# Designing a nanobody against dynein light chain

The target is dynein light chain from Chelicerata.

Target sequence: MLHFMFSAFRHKQHSTADHRRYSLTATSTLTEEDVIRNELKIQAAEMPHHMQKFAIKSASQACHIFTTEKHIAESIKQDFDSAFKPTWHCIVGRNWGSCVTHSKHCYIRLLFKDLTILLYKSSSYRIH

Starting nanobody, numbered sequentially along the chain: EVQLVESGGGLVQAGGSLRLSCVASGITVSTSGMAWYRQPPGNERDWVATIYRDWISYADSVKGRFTVSRDNAKNTLYLQMNSLEPEDTATYYCWDYQSEIWGQGTLVTVSS

Backbone model:
């Protein structure tokens, strides 16, 4: 079951009409800084820097490979579960708010054009 | 079940090179998210590098001097350390993100 709450917060993104296209002819192996400048922005993060770099790479690849929000979210979640340890949650979409509880240093929110990507690891409690 | 065994540490002069090995069992190095950390004497463990499949990231302090690689046939993770400086003196550990298992560590001492 998903560990998240939605709020009725609408986030509207406008691309700058006069903003010069940056480096769309760049190689397939963009640097983290190039990806951020071109298409993908970090809106909020509580995550080690190297994991933020991986999140940017994973999200950029998923957004260019898949067309549906569900497949994008599944791809990013699978990458993080495989690289760092289950269990991560990923929510992808437009025009929604979120409120989630997350494990320490396991939260990032990215923006790709008008698509918001929330990635976090839920709090774990030992019951035994 | 998961075991990580580091080796290759030792005493080396500044400017020298050293290659560390981390032999793994219970995980598959080629598909696992793994990292190198180091603990300077009297300090906390510091992140050095992470590798996952074809993705590798380095701490700024070692970028350009250290290289992570793998030998999948030997299920071994490597850390090639070049241009060593006294500040690189530490016990070096490999780390598996899935199991959260540390190796026992291998000491690297860089003399001036």
């Amino acid at each position: 079951m998903l560990h998240f709450m939605f709020s009725a917060f609408r986030h509207k993104q406008h691309s700058t009409a006069d903003h010069r296209r940056y480096s769309l002819t760049a190689t397939s192996t963009l640097t983290e800084e190039d990806v951020i400048r071109n298409e993908l922005k970090i809106q909020a993060a509580e995550m080690p820097h190297h994991m933020q770099k991986f999140a940017i790479k994973s999200a950029s690849q998923a957004c260019h490979i898949f067309t549906t929000e569900k497949h994008i979210a599944e791809s990013i979640k699978q990458d993080f579960d495989s690289a760092f340890k289950p269990t991560w949650h990923c929510i992808v979409g437009r025009n929604w708010g979120s409120c989630v509880t997350h494990s320490k240093h396991c939260y990032i929110r990215l923006l790709f054009k008008d698509l918001t990507i929330l990635l976090y690891k839920s709090s774990s409690y030992r019951i035994h | 079940e998961v075991q990580l065994v580091e080796s290759g540490g030792g005493l080396v002069q500044a400017g020298g090179s050293l290659r560390l090995s981390c032999v793994a069992s219970g995980i598959t190095v080629s598909t696992s998210g793994m990292a190198w950390y180091r603990q300077p004497p009297g300090n906390e463990r510091d992140w050095v590098a992470t590798i996952y499949r074809d993705w590798i990231s380095y701490a700024d302090s070692v970028k350009g001097r250290f290289t992570v690689s793998r030998d999948n046939a030997k299920n071994t993770l490597y850390l090639q350390m070049n241009s060593l400086e006294p500040e690189d003196t530490a016990t070096y550990y490999c780390w598996d993100y899935q199991s959260e298992i540390w190796g026992q560590g291998t000491l690297v001492t860089v003399s001036s």

Every structure and outcome here is a computed prediction, and none has been checked by experiment.

## Design 1: G33R/Y52H

Problem: How does the starting nanobody respond to G33R in CDR1 and Y52H in CDR2?

Solution: The modelled interface deteriorates sharply, leaving no reliable pose. In the start, binder Tyr52 rests against target Phe54, Ser82 and Ala83, while binder Gly33 grazes the latter two. Histidine offers less nonpolar surface and arginine may crowd the site, so either could be responsible.

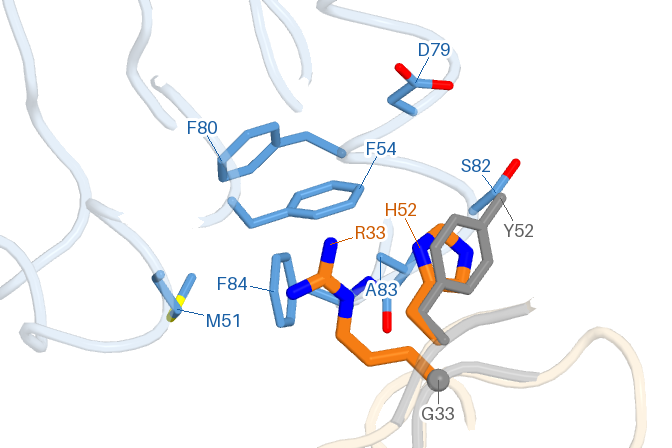
G33R/Y52H near target Phe54, Ser82 and Ala83, with old side chains gray, new ones orange and target residues blue. Only one of the repeated predictions is pictured each time, with dashes for its possible hydrogen bonds; the text goes by what most predictions agree on, which may be fewer bonds.

## Design 2: Y52E/S57N

Problem: What happens with Y52E/S57N, both in CDR2?

Solution: The calculation strongly disfavors the pair and cannot place it with confidence. Binder Ser57 only brushes target His50 and Lys53. The likelier cause is glutamate at 52, which trades a packed ring for a negative charge near target Asp79.

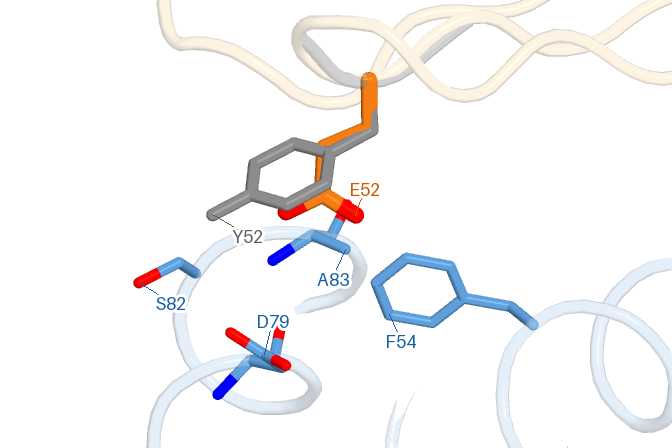
Y52E near target Phe54, Asp79, Ser82 and Ala83.

## Design 3: T50N/Y97L

Problem: What follows from T50N in CDR2 with Y97L in CDR3?

Solution: This design is predicted to bind far worse, and its pose is uncertain. Binder Thr50 touches target His50, while binder Tyr97 hydrogen-bonds to that histidine and lies against target Phe84. Leucine keeps a nonpolar surface, but its side chain cannot hydrogen-bond.

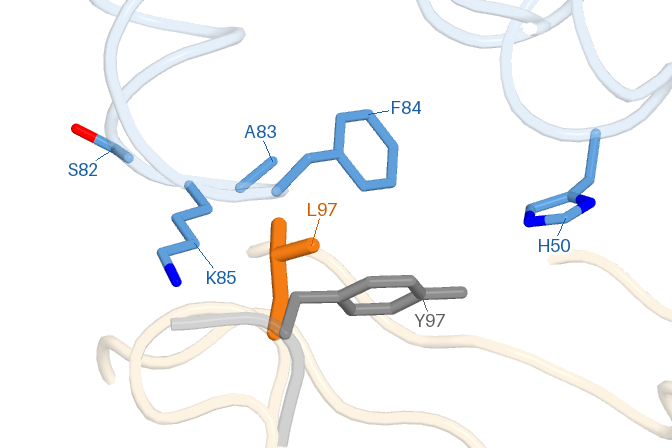
Y97L near target His50 and Phe84.

## Design 4: D54A/Y97R

Problem: How does D54A in CDR2 fare alongside Y97R?

Solution: It underperforms badly in silico, with no dependable pose. Binder Asp54 has no consistent target contact, so suspicion falls on position 97. Arginine can donate hydrogen bonds, but it replaces a rigid ring with a flexible, charged chain near target Lys85.

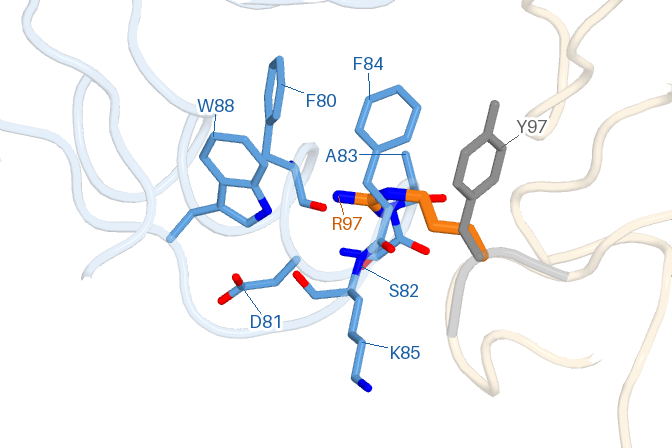
Y97R near target Phe84 and Lys85.

## Design 5: T31Y/Y52F/Y97S

Problem: What comes of T31Y in CDR1 together with Y52F/Y97S?

Solution: The trio is predicted to destabilize the complex greatly, and no convincing pose emerges. Binder Thr31 only skims target Ser82, and phenylalanine preserves the ring at 52. Serine at 97 keeps a hydroxyl but is probably too short to span target His50 and Phe84.

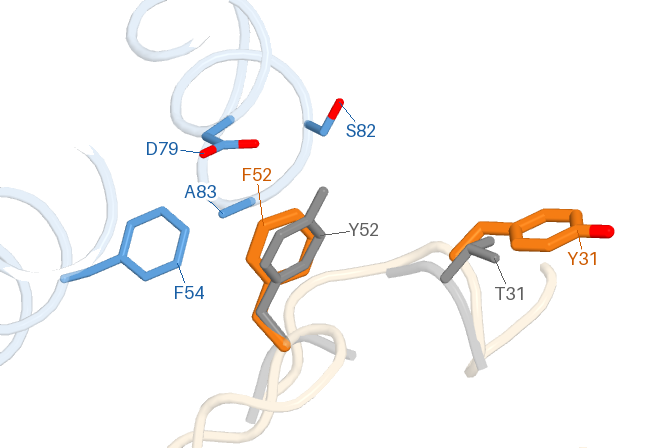
T31Y/Y52F near target Phe54, Ser82 and Ala83.

## Design 6: T31L/Y52F

Problem: What is the effect of T31L/Y52F?

Solution: The modelled interface improves, and this becomes the running best. The pose shifts, with binder Phe52 lying against target Asp79, Ser82 and Ala83. Binder Leu31, like the threonine, just grazes target Ser82.

Elsewhere, binder Gly33 gains a backbone-to-backbone hydrogen bond with target Ala83, binder Arg53 forms a salt bridge with target Asp79, and binder Thr50 meets target Phe54. Binder Trp55 leaves target His50. Removing the hydroxyl at 52 may permit this seating, though the two changes are not separated. Since Y52F also appears in design 5, that result points to T31Y or Y97S.

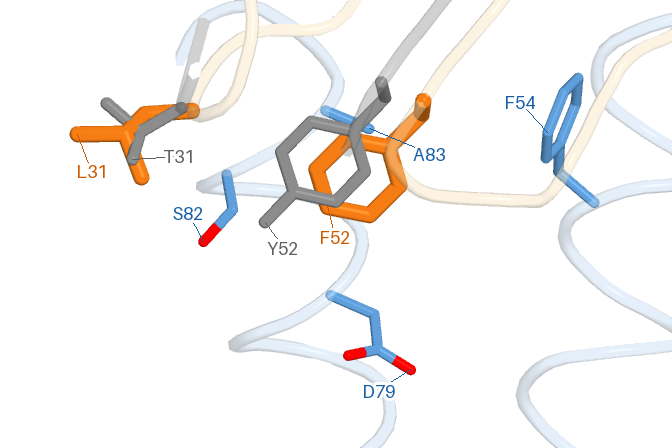
T31L/Y52F near target Asp79, Ser82 and Ala83.

## Design 7: Q98L/E100G

Problem: How does the running best take Q98L/E100G in CDR3?

Solution: Predicted binding is far worse, with no trustworthy pose. Binder Gln98 hydrogen-bonds to the backbone of target Asp81, Ser82 and Phe84, and binder Glu100 forms a salt bridge with target Lys85. Neither new side chain can supply these polar interactions, which plausibly explains the drop.

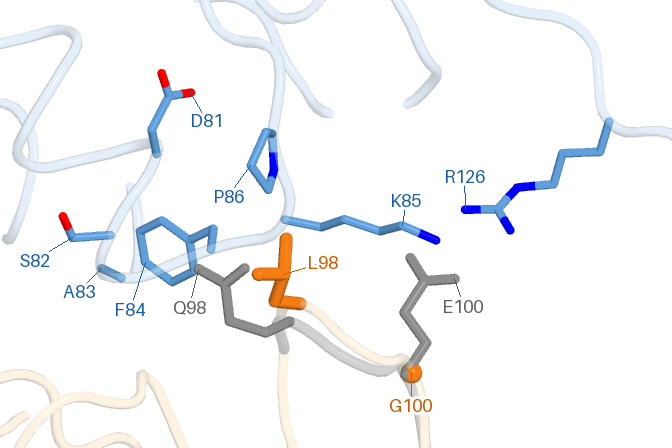
Q98L/E100G near target Asp81, Ser82, Phe84 and Lys85.

## Design 8: L31G/Y97R

Problem: What does L31G do in combination with Y97R?

Solution: The calculation heavily disfavors it and finds no firm placement. Binder Leu31 has little contact to lose. As in design 4, giving up the hold of binder Tyr97 on target His50 and Phe84 seems the larger cost.

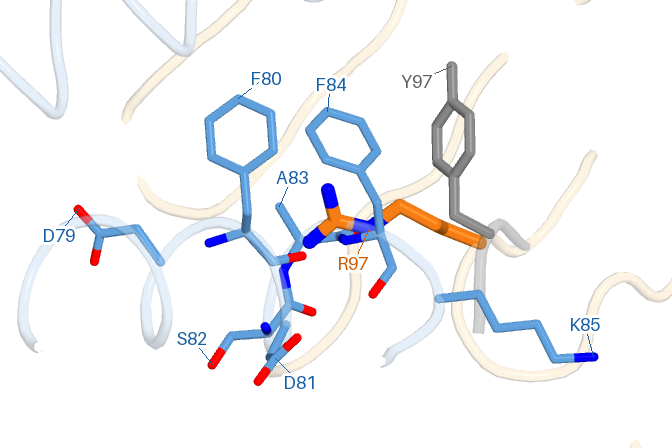
Y97R near target Ala83, Phe84 and Lys85.

## Design 9: D54N/W55Y

Problem: Where does D54N/W55Y in CDR2 lead?

Solution: The design falls far behind in silico, and its pose is unreliable. Binder Trp55 covers target Phe54, Lys57, Ser58 and Gln61, while binder Asp54 has no lasting contact. Tyrosine's hydroxyl may suit that surface poorly, or asparagine may alter the loop; the contacts do not settle it.

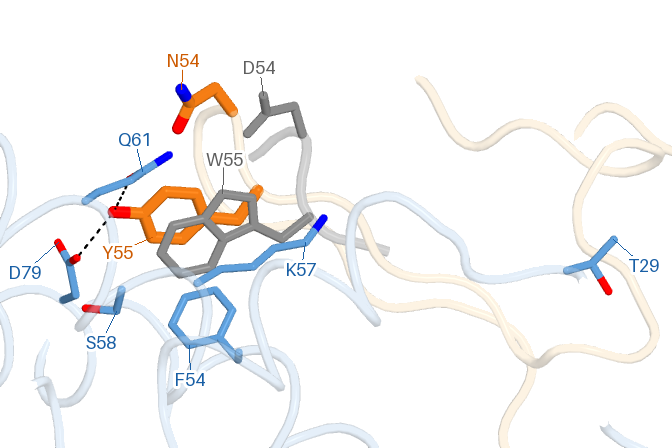
D54N/W55Y near target Phe54, Lys57, Ser58 and Gln61.

## Design 10: D54S/Y97L

Problem: What results from pairing D54S with Y97L?

Solution: The modelled interface deteriorates severely and has no dependable pose. Binder Asp54 has no direct interaction to forfeit. Leucine at 97 repeats design 3 with a different partner, suggesting that nonpolar bulk alone cannot replace tyrosine.

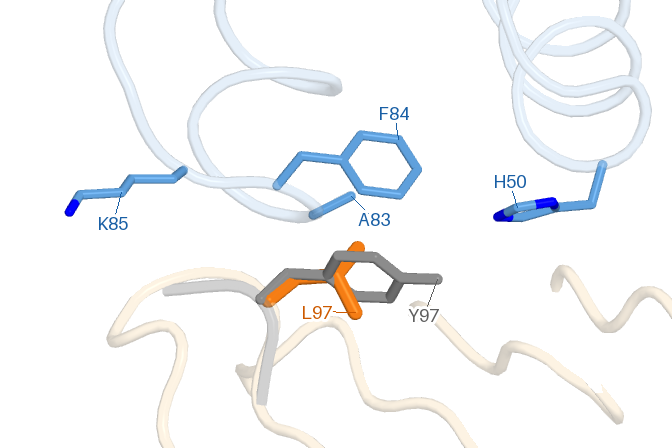
Y97L near target His50, Ala83 and Phe84.

## Design 11: L31A/Y97R

Problem: How does L31A/Y97R compare with the running best?

Solution: It is predicted to bind much worse, again without a credible pose. Alanine at 31 shortens a side chain that hardly reaches target Ser82. Arginine at 97, shared with designs 4 and 8, remains the likelier cause.

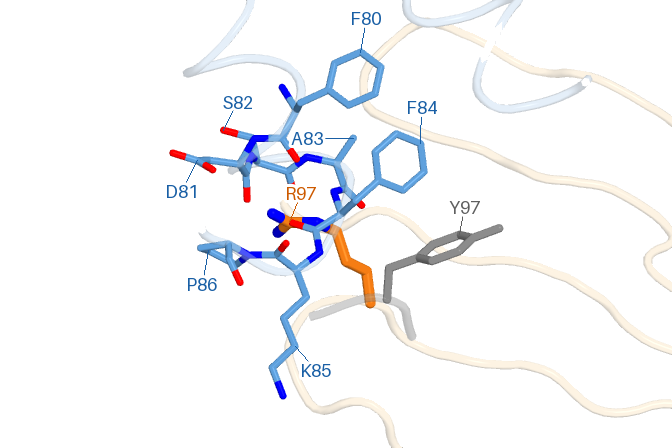
Y97R near target Phe84, Lys85 and Pro86.

## Design 12: G33M/F52I/I56Q

Problem: What happens when G33M in CDR1 joins F52I/I56Q in CDR2?

Solution: A large destabilization is predicted, with the pose unresolved. Methionine may obstruct the close backbone approach of binder Gly33 to target Ala83, and branched isoleucine lacks the flat face that binder Phe52 presents to target Ser82 and Ala83. Binder Ile56 only brushes target Phe54.

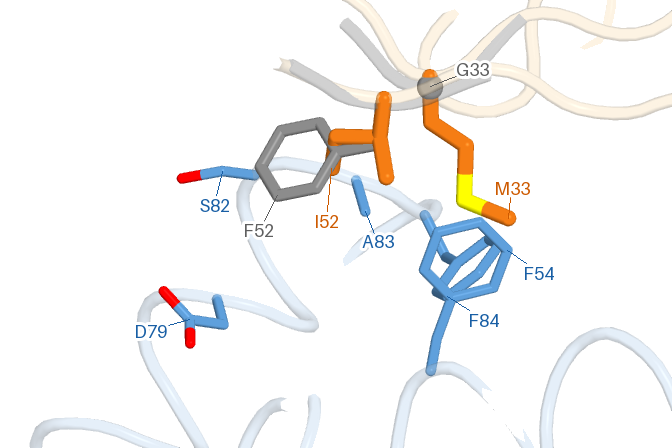
G33M/F52I near target Phe54, Ser82 and Ala83.

## Design 13: R53N/D54I

Problem: What is the result of R53N/D54I in CDR2?

Solution: The pair underperforms by a wide margin in silico and cannot be placed reliably. Neutral asparagine cannot keep the salt bridge between binder Arg53 and target Asp79. Isoleucine at 54 removes no steady contact, but might strain the loop.

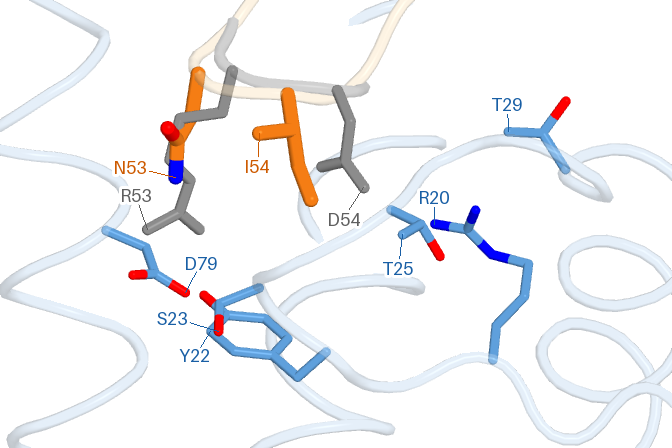
R53N/D54I near target Thr29 and Asp79.

## Design 14: W55F/S57D

Problem: How does W55F/S57D in CDR2 affect the complex?

Solution: It is predicted to stabilize the complex and becomes the running best. The pose shifts, and binder Phe55 lies against target Lys53, Phe54 and Lys57, giving up tryptophan's contacts with target Ser58 and Gln61. Binder Asp57 presses against target His50 and Lys53, forming a salt bridge with the lysine, where serine made only glancing contact.

The unchanged binder Asp54 now pairs with target Lys57, while binder Thr50 leaves target Phe54. Matching acids to this lysine-bearing helix probably helps, and the smaller nonpolar ring may make room, but neither change is tested alone.

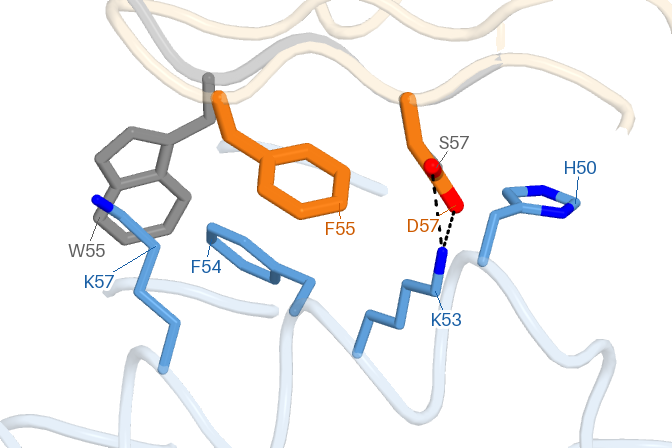
W55F/S57D near target His50, Lys53, Phe54 and Lys57.

## Design 15: S32A/G33S/M34L

Problem: What do the CDR1 changes S32A/G33S/M34L bring?

Solution: The calculation favors them, and they carry forward into the running best. Binder Ser33 nestles against target Ala83 and hydrogen-bonds to its backbone, where glycine offered only a backbone-to-backbone bond. Binder Gln98 gains contact with target Lys85 but loses its bond to the backbone of target Phe84.

Serine may fit where arginine and methionine are too large. Binder positions 32 and 34 have no steady target contact before or after, though they could contribute by shaping the loop.

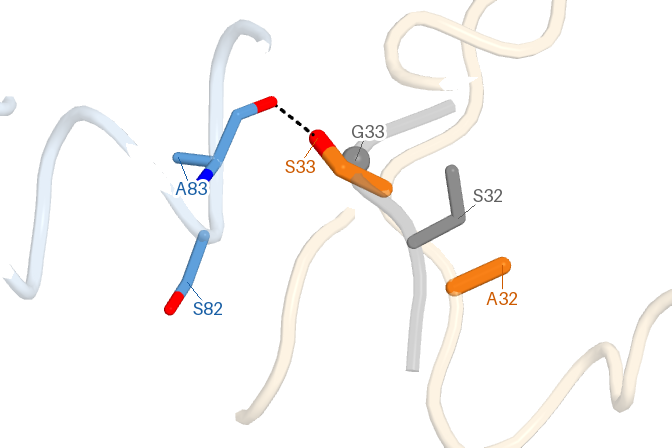
S32A/G33S near target Ser82 and Ala83.

## Design 16: D54K/Y97N

Problem: How does the running best respond to D54K/Y97N?

Solution: The modelled interface deteriorates greatly. Binder Lys54 reverses a charge and loses the salt bridge to target Lys57. Binder Asn97 still touches target Phe84 and gains a backbone-to-backbone bond with target Lys85, but the hydrogen bond to target His50 disappears.

Binder Phe55 also leaves target Lys53, binder Asp57 leaves target His50, and binder Gln98 loses its bond to target Ser82 while gaining contact with target Phe84. The new contacts evidently do not compensate.

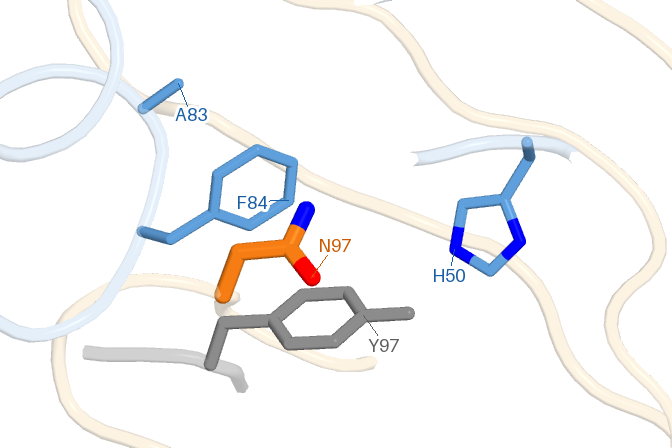
Y97N near target His50, Ala83 and Phe84.

## Design 17: T50D/D54G

Problem: What follows from T50D/D54G in CDR2?

Solution: Predicted binding is much worse, and no pose is convincing. Glycine removes the salt bridge from binder Asp54 to target Lys57. Binder Thr50 by now only grazes target His50, so the contacts say little about the aspartate's role.

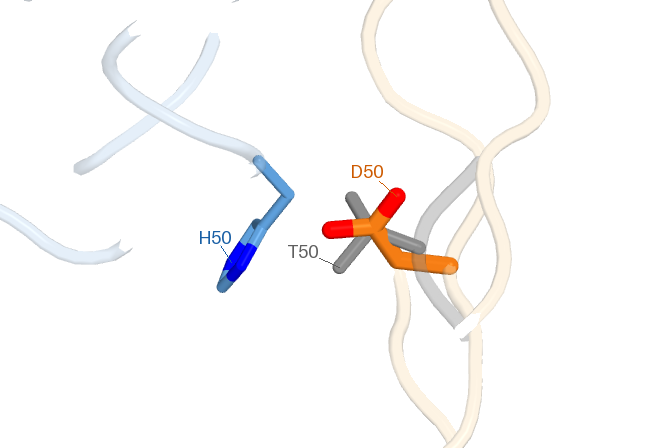
T50D near target His50.

## Design 18: F52M/Y97K

Problem: What is the effect of F52M/Y97K?

Solution: The calculation strongly disfavors the design, leaving its pose in doubt. Binder Phe52 now sits against target Phe54, Ser82 and Ala83, and binder Tyr97 links target His50 and Phe84. Flexible chains probably reproduce neither ring's fit.

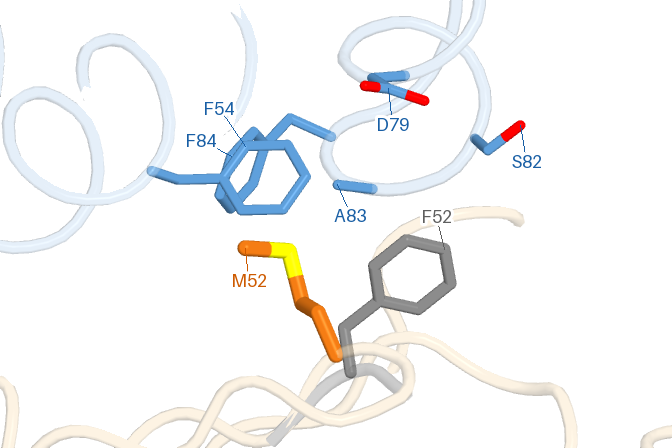
F52M near target Phe54, Ser82 and Ala83.

## The final design

Design 15 is the overall best, carrying T31L/S32A/G33S/M34L/Y52F/W55F/S57D. It far outperforms the start in silico, and its interface is predicted with confidence.

Final sequence: EVQLVESGGGLVQAGGSLRLSCVASGITVSLASLAWYRQPPGNERDWVATIFRDFIDYADSVKGRFTVSRDNAKNTLYLQMNSLEPEDTATYYCWDYQSEIWGQGTLVTVSS

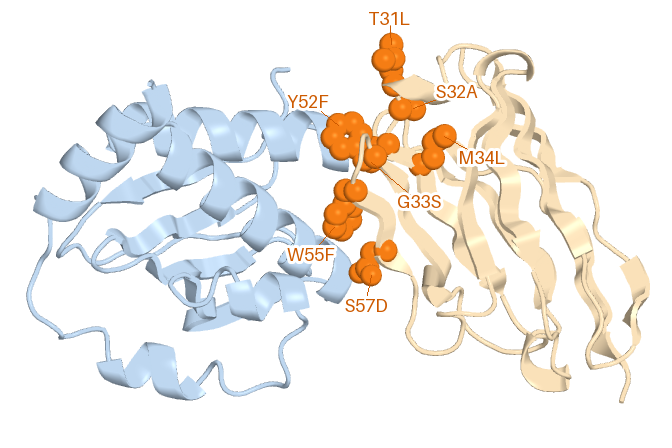
The whole final complex, with the target pale blue, the binder pale orange and side chains that differ from the start as orange spheres.

## What the predictions favor against this target

The predictions favor aromatic rings at the center of the interface. Binder Tyr97 provides both a hydrogen bond to target His50 and a ring against target Phe84, and every design replacing it falls far behind. Phenylalanine suits binder position 52, against target Phe54, Ser82 and Ala83, and position 55, against target Lys53 and Phe54. Framework Trp47 of the binder also rests on target His50.

Around these rings, the calculation favors complementary charges: binder Asp54 with target Lys57, binder Asp57 with target Lys53, and binder Arg53 with target Asp79. Framework Lys63 of the binder remains near the like charge of target Lys53 and is untested.

The target's backbone from Asp81 to Lys85 appears to want polar partners, supplied by a small serine at binder position 33 and glutamine at 98. Binder Glu100 rests against target Lys85.

The predictions argue against replacing Tyr97, putting histidine or a nonaromatic residue at 52, adding bulk at 33, or removing the binder's charged and hydrogen-bonding partners. Because every design combines changes, each single-position preference remains an inference.